Binder design against an RpiB/LacA/LacB family sugar-phosphate isomerase

An arginine near the target's C-terminus stands out at this site: it sits in the strand that pairs with the binder, and it reaches two binder glutamates at once. The target is an RpiB/LacA/LacB family sugar-phosphate isomerase from unclassified Chloroflexota, possibly one domain of it, and the binder is an 89-residue minibinder. All structures and binding effects here are computed, not measured.

Target sequence: MKVGIAADHAGHDLKTAIEKHLRAKGFDVRAYGPPPDPEDDYPVIARVLGDALRRGEVERAIFCCGSGIGPAVALNKMPGIRAAIVDNEWSARDAVTHVDVNVITLGERVIGEELAKSCVDAYLEARPDGGRHERRRKQIAELERATSGSPARSESTSRVTTSG

Starting binder: SRKSSREIDRDVREALRLAEEIRRLVRRGSPRSRRRAAELAREVLRLAENREVARRLRREGVYQFLVSGGDTILVVMDGPNLIEIELKN

Initially, the binder's third strand pairs with target Ser156 to Thr162, which includes that arginine, Arg159. Its first strand runs beside target Ala31 to Pro35 and against the helix carrying Val44. Each step mutates the best design so far and is compared with it.

1. Binder Val67 to Leu and Lys88 to Thr alter a first-strand residue resting on target Arg30 and a terminal loop residue against target Thr161 and Thr162. Would you call the pair affinity-enhancing, affinity-reducing or affinity-neutral? It is predicted to reduce affinity and is dropped. Thr88 hydrogen-bonds to the target's last three residues, but Leu67 shifts to target Tyr32 and binder Arg58 loses its salt bridge to target Asp40. Bonds to a probably mobile chain end may be worth little.

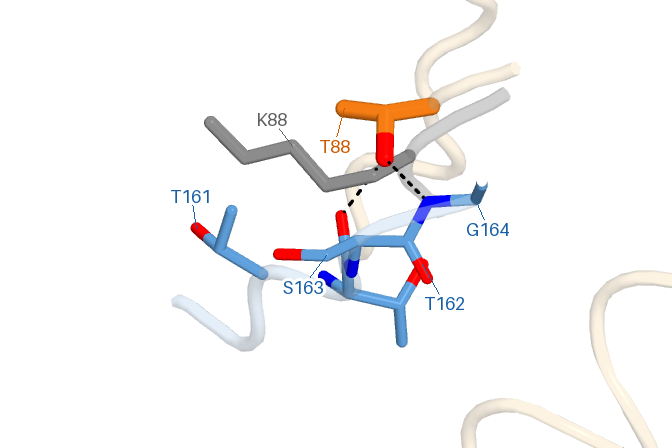
Lys88 to Thr beside target Thr161 to Gly164, with the old side chain gray, the new one orange and the target blue. The close-ups each come from a single predicted structure, whose polar contacts are dashed; a bond that most other predictions lack is treated as absent in the text.

2. What verdict would you give Val67 to Trp with Leu87 to Tyr, where the valine touches target Arg30 and the third-strand leucine touches target Thr162? Unfavourable; modelled binding goes down. Both rings keep those partners, but binder Ser68 loses its hydrogen bonds to target Ala31, and binder Leu66 leaves target Pro35. The added bulk may push the first strand out of place.

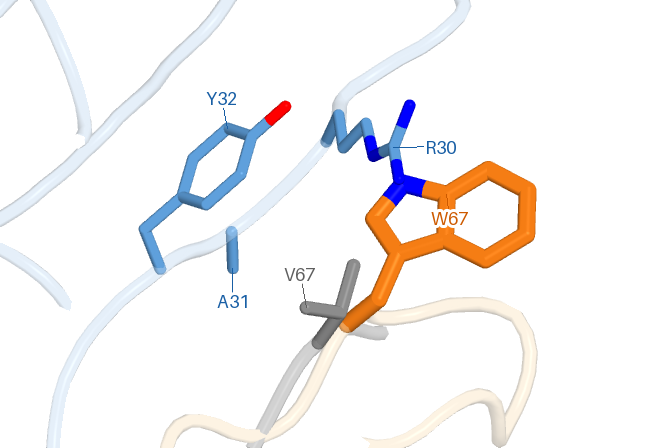
Val67 to Trp beside target Arg30, Ala31 and Tyr32.

3. First-strand Tyr63 hydrogen-bonds to target Asp41 and leans on Val44, while loop residue Ser68 hydrogen-bonds to the backbone of target Ala31. Does Tyr63 to Lys with Ser68 to Ile gain or lose affinity? It loses a great deal in the prediction, and no reliable pose emerges. Removing a ring and a small hydrogen-bonding side chain plausibly loosens both ends of this stretch.

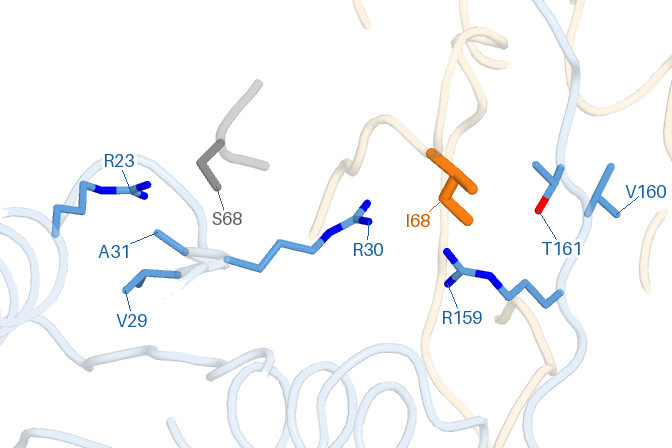
Ser68 to Ile, overlaid on the earlier design's pose, with target Arg23, Val29 to Ala31 and Arg159 to Thr161.

4. First-strand Phe65 fills a pocket of target Gly33, Pro34, Val44, Ile45 and Val48. Third-strand Glu84 forms salt bridges with target Arg55 and Arg159 but lies near Asp51. How would you categorise Phe65 to Thr with Glu84 to Leu? As affinity-reducing, by prediction, with an uncertain pose. Threonine is probably too short and polar for the pocket, though either mutation could contribute.

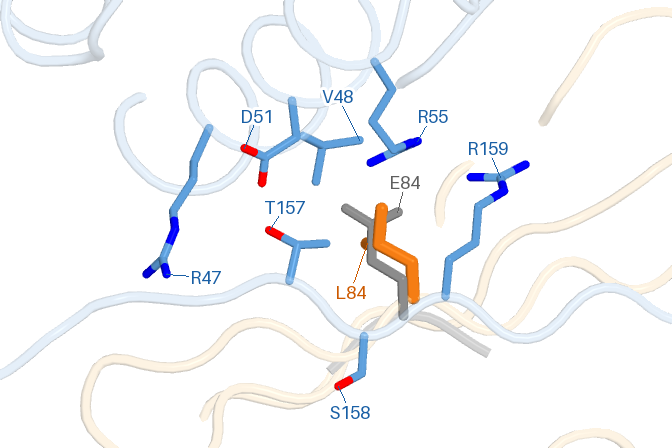
Glu84 to Leu among target Arg47, Val48, Asp51, Arg55 and Thr157 to Arg159.

5. Val67 to Ala trims a contact with target Arg30, and Glu86 to Pro replaces a third-strand residue that bridges to target Arg30 and Arg159 and bonds to the backbone of Val160 and Thr162. What is your verdict? Unfavourable; computed binding falls. Ala67 only grazes target Ala31, and Pro86 loses the salt bridges and backbone bonds. Proline has no amide hydrogen to donate, which likely interrupts the strand pairing.

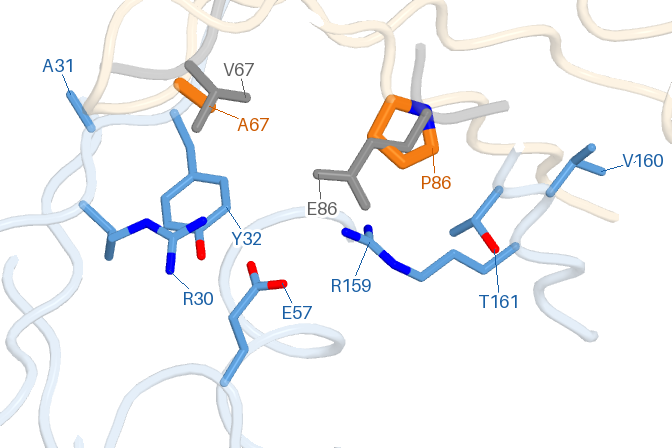
Glu86 to Pro and Val67 to Ala, with target Arg30 to Tyr32, Glu57 and Arg159 to Thr161.

6. Arg58, in the binder's third helix, pairs with target Asp37 and Asp40, and Phe65 occupies the pocket by target Val44. Is affinity gained or lost with Arg58 to His and Phe65 to Pro? Predicted affinity drops sharply, and the binder cannot be placed with confidence. Histidine is shorter and mostly uncharged, while proline probably both underfills the pocket and distorts the strand.

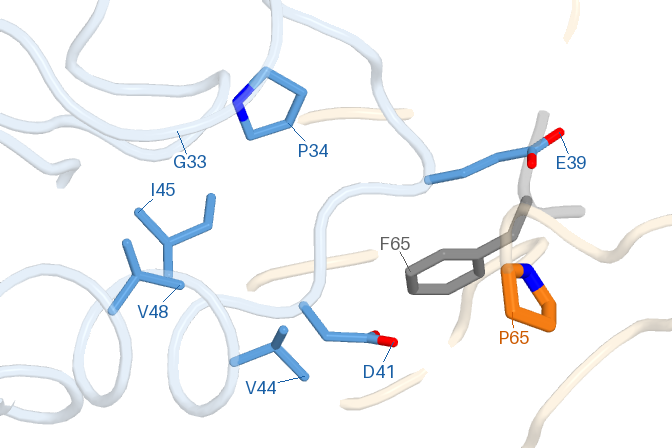
Phe65 to Pro among target Gly33, Pro34, Glu39, Asp41, Val44, Ile45 and Val48.

7. How would you classify Arg59 to Gln with Leu87 to Phe, given that the third-helix arginine brushes target Glu39 and the leucine rests on target Thr162? As roughly affinity-neutral in the model, so the starting design stays. Gln59 has no lasting contact and Phe87 keeps the same partner, suggesting that these peripheral positions offer little to gain.

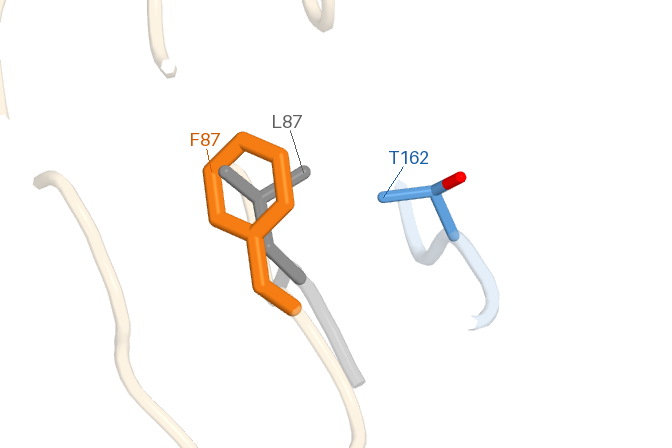
Leu87 to Phe beside target Thr162.

8. What verdict fits Val67 to Leu with Glu86 to Tyr, where both old residues contact target Arg30 and the glutamate also bridges to target Arg159? Unfavourable; binding is expected to decline. Leu67 again moves to target Tyr32. Tyr86 keeps the backbone bonds but forms no salt bridges, and binder Glu84 also loses target Arg159. Intact strand pairing apparently cannot offset these changes.

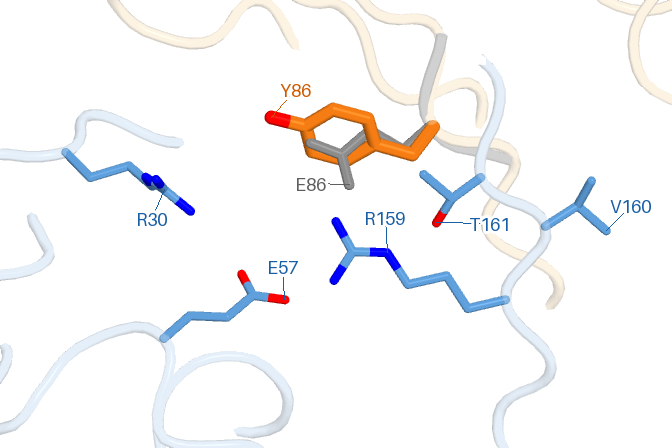
Glu86 to Tyr with target Arg30, Glu57 and Arg159 to Thr161.

9. Third-strand Leu82 lies against target Arg47 and Thr157, and Glu84 sits between target Asp51 and two arginines. Would Leu82 to Lys with Glu84 to Met raise or lower affinity? The model lowers it greatly and finds no dependable pose. Lysine would bring a positive charge beside target Arg47, a plausible but unproven cause.

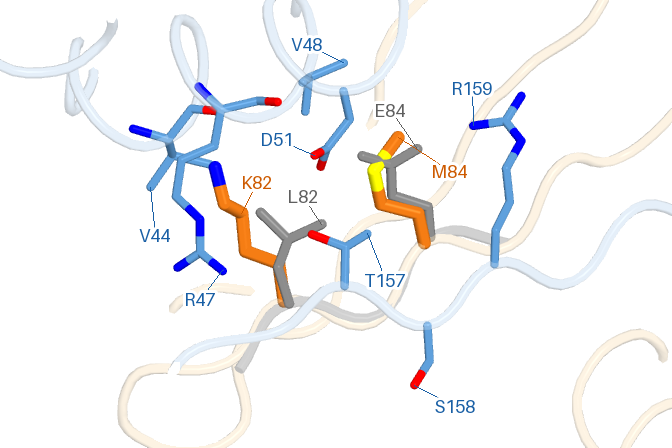
Glu84 to Met and Leu82 to Lys, overlaid on the earlier design's pose, with target Val44, Arg47, Val48, Asp51 and Thr157 to Arg159.

10. First-helix Val26 skims target Ser158, and third-strand Ile85 sits on target Val160. Which category suits Val26 to Asn with Ile85 to Trp? Affinity-reducing, as computed. Neither new residue holds a contact, binder Arg34 leaves target Val160, and binder Asn81 loses its bonds to target Ser156. Tryptophan may be too large to sit where isoleucine does.

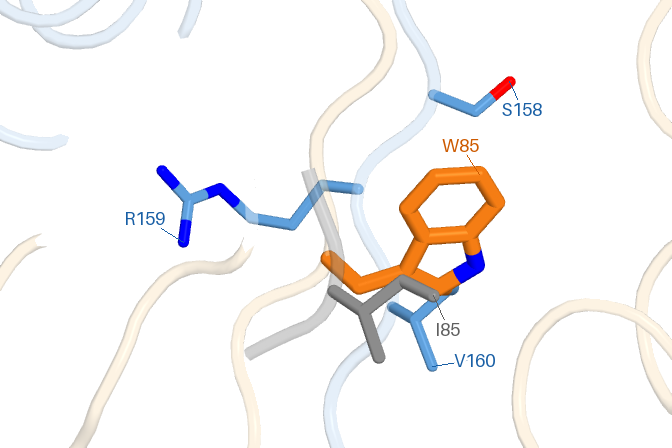
Ile85 to Trp beside target Ser158, Arg159 and Val160.

11. Leu82 to Met and Glu84 to Leu change the residue on target Arg47 and the acid near target Asp51, Arg55 and Arg159. How do you judge them? Favourably; predicted binding goes up, and this becomes the best design so far. Met82 keeps the leucine's contacts, while Leu84 retains the backbone bonds and lies along target Arg159. Relief of repulsion from target Asp51 may outweigh the lost salt bridges, though neither mutation is tested alone. The result also points to Thr65 as the likelier problem in step 4.

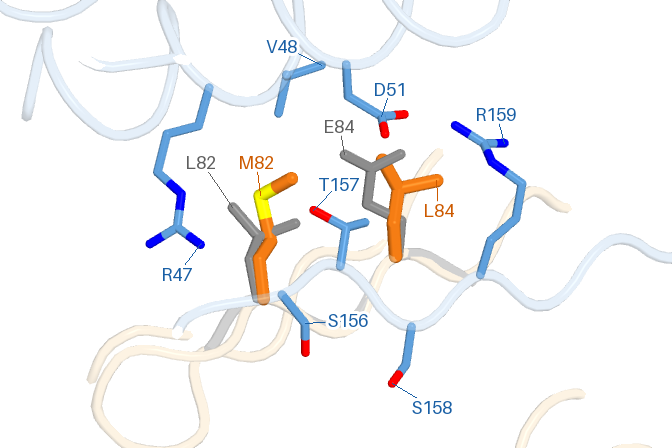
Glu84 to Leu and Leu82 to Met, with target Arg47, Val48, Asp51 and Ser156 to Arg159.

12. Tyr63 now touches target Asp41 and Val44, hydrogen-bonding to the former, and Phe65 fills the neighbouring pocket. Does Tyr63 to His with Phe65 to Met gain or lose affinity? It gains in the prediction, and both mutations are carried forward. His63 keeps the packing without the hydrogen bond, and Met65 reaches all five pocket residues. Binder Arg55 gains a salt bridge to target Asp37, and binder Leu66 regains target Pro35. The slimmer pair may let the strand settle better.

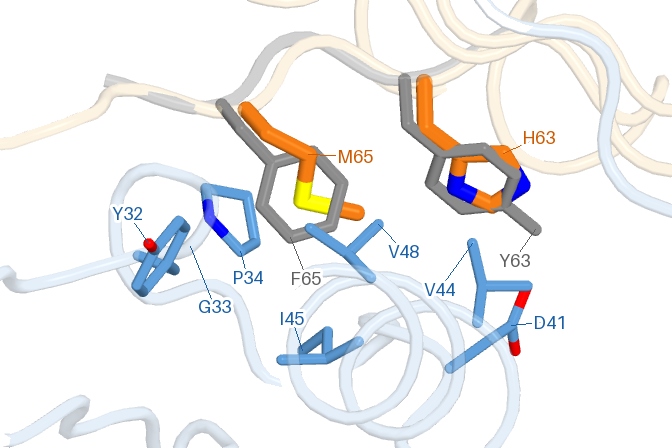
Phe65 to Met and Tyr63 to His, with target Tyr32 to Pro34, Asp41, Val44, Ile45 and Val48.

13. How would you categorise His63 to Gln with Met65 to Leu, replacing the ring on target Asp41 and Val44 and the side chain that spans the pocket? As strongly affinity-reducing in the model. Gln63 touches only target Val44, and Leu65 only target Val48. Being hydrophobic seems insufficient here, since leucine lacks the reach of methionine or phenylalanine, although the lost ring may matter too.

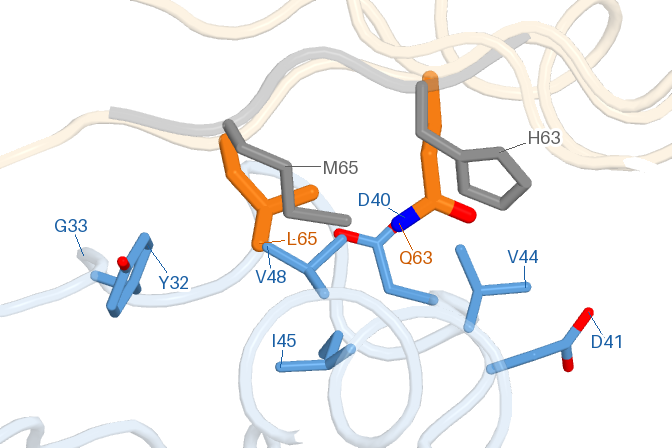
Met65 to Leu and His63 to Gln, with target Tyr32, Gly33, Asp40, Asp41, Val44, Ile45 and Val48.

14. First-strand Gln64 just reaches target Pro34, and Ile85 rests on target Val160. What is your verdict on Gln64 to Met with Ile85 to Tyr? Very unfavourable; computed binding falls steeply. Met64 only brushes the target's prolines, while Tyr85 and binder Arg34 both lose target Val160. The echo of step 10 suggests that large rings at position 85 disturb this patch.

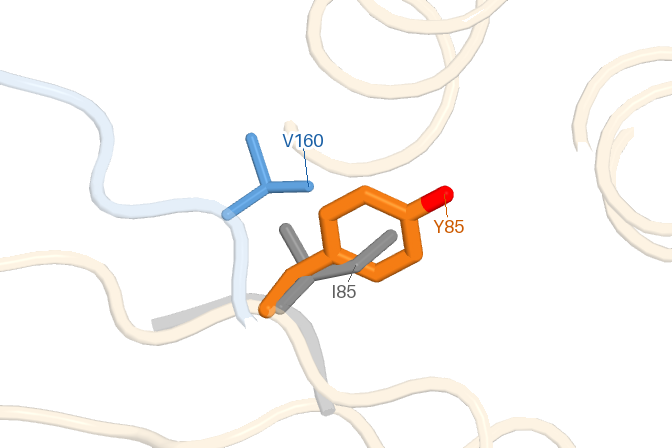
Ile85 to Tyr beside target Val160.

15. Is affinity gained or lost with Gln64 to Tyr and Gly69 to Asn, where the glutamine grazes target Pro34 and the loop glycine has no stable contact? Predicted affinity rises, making this the best design so far. Tyr64 lies on target Pro35, a pairing that suits aromatic rings. Asn69 scarcely touches target Arg30, but binder Val67 regains that arginine and binder Ser68 bonds to target Arg23, so either mutation may be helping.

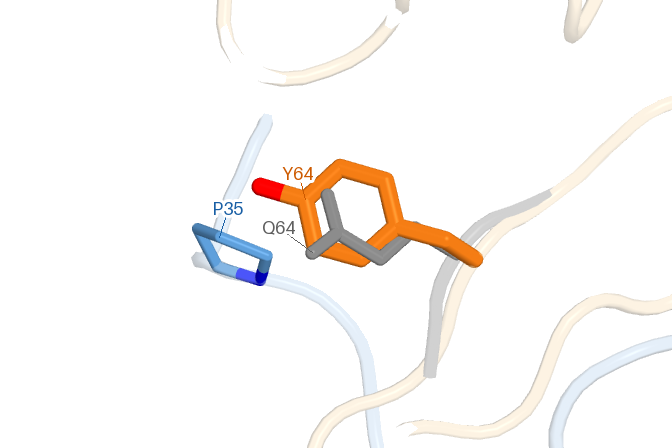
Gln64 to Tyr beside target Pro35.

16. Tyr64 to Phe removes a hydroxyl from the ring on target Pro35, and Leu87 to Tyr enlarges a residue now only grazing target Thr162. Enhancing, reducing or neutral? Affinity-reducing, by prediction. Tyr87 makes firmer contact with target Thr162, but Phe64 slips off Pro35 and binder Met65 loses target Val44. The contacts do not explain why the ring shifts.

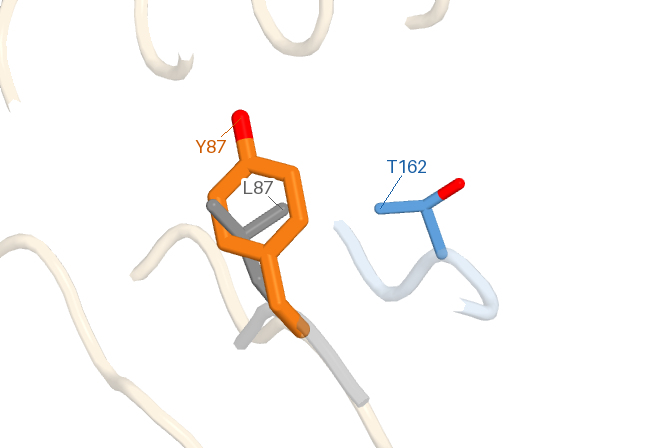
Leu87 to Tyr beside target Thr162.

17. In the binder's second helix, Ala38 lightly touches target Val160 and Thr162, and Arg42 skims the latter. What verdict would you give Ala38 to Leu with Arg42 to Glu? Neutral; modelled binding is about flat, and the pair is not kept. Leu38 covers target Val160 to Thr162, but Glu42 holds no contact and binder Glu86 loses its backbone pairing with Thr162. Gains and losses may cancel.

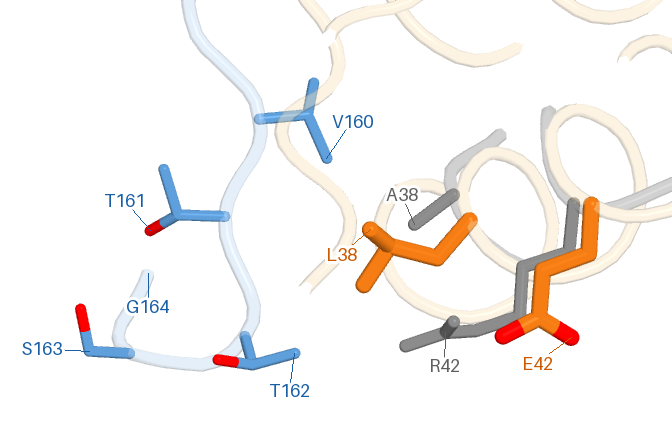
Ala38 to Leu and Arg42 to Glu, with target Val160 to Gly164.

18. Second-strand Val75 brushes target Val44 and Val48, and Leu84 now leans on target Asp51. Does Val75 to Asn with Leu84 to Lys gain or lose affinity? It loses heavily in the prediction. Lys84 forms salt bridges with target Asp51 and Glu57 but lies close to target Arg55, while Asn75 only grazes target Val48. Like-charge repulsion, or a polar group beside the hydrophobic pocket, could outweigh the new bridges.

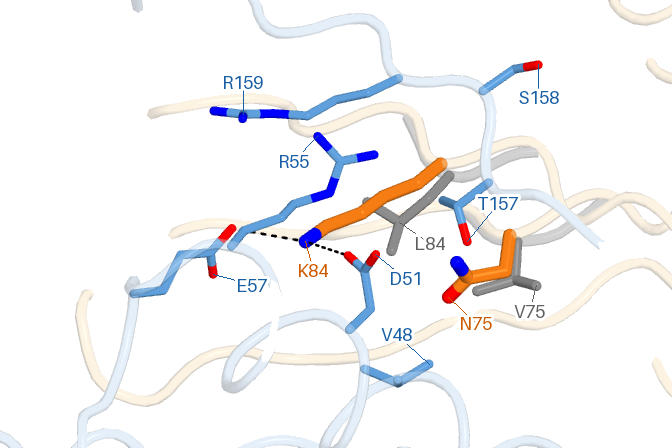
Leu84 to Lys and Val75 to Asn, with target Val48, Asp51, Arg55, Glu57 and Thr157 to Arg159.

The best design overall comes from step 15 and carries Tyr63 to His, Gln64 to Tyr, Phe65 to Met, Gly69 to Asn, Leu82 to Met and Glu84 to Leu. It is predicted to bind far better than the start, with a confidently modelled interface.

Final binder: SRKSSREIDRDVREALRLAEEIRRLVRRGSPRSRRRAAELAREVLRLAENREVARRLRREGVHYMLVSNGDTILVVMDGPNMILIELKN

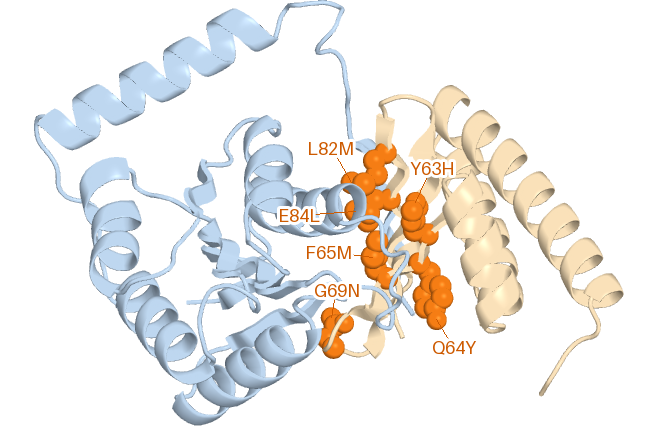
The whole final complex, with the target pale blue, the binder pale orange and side chains that differ from the start as orange spheres.

The predictions favour a binder anchored by two strands, though paired mutations leave individual credit uncertain. On the first, they favour a ring at 63 against target Asp41 and Val44, tyrosine at 64 on target Pro35, and a long hydrophobic side chain at 65, with methionine in the best design. Valine at 67 and serine at 68 hold the region around target Arg30 and Ala31, while third-helix arginines meet the acidic loop at target Asp37.

On the third strand, the predictions favour unbroken backbone pairing with target Ser156 to Thr162, methionine at 82, uncharged leucine at 84 amid the target's mixed charges, isoleucine at 85 on target Val160, and glutamate at 86 for target Arg159. They argue against proline in either strand, shorter side chains at 65, resizing 67, lysine at 82 or 84, and large rings at 85. Extra contacts near the target's chain end bring no predicted gain in the pairs tried.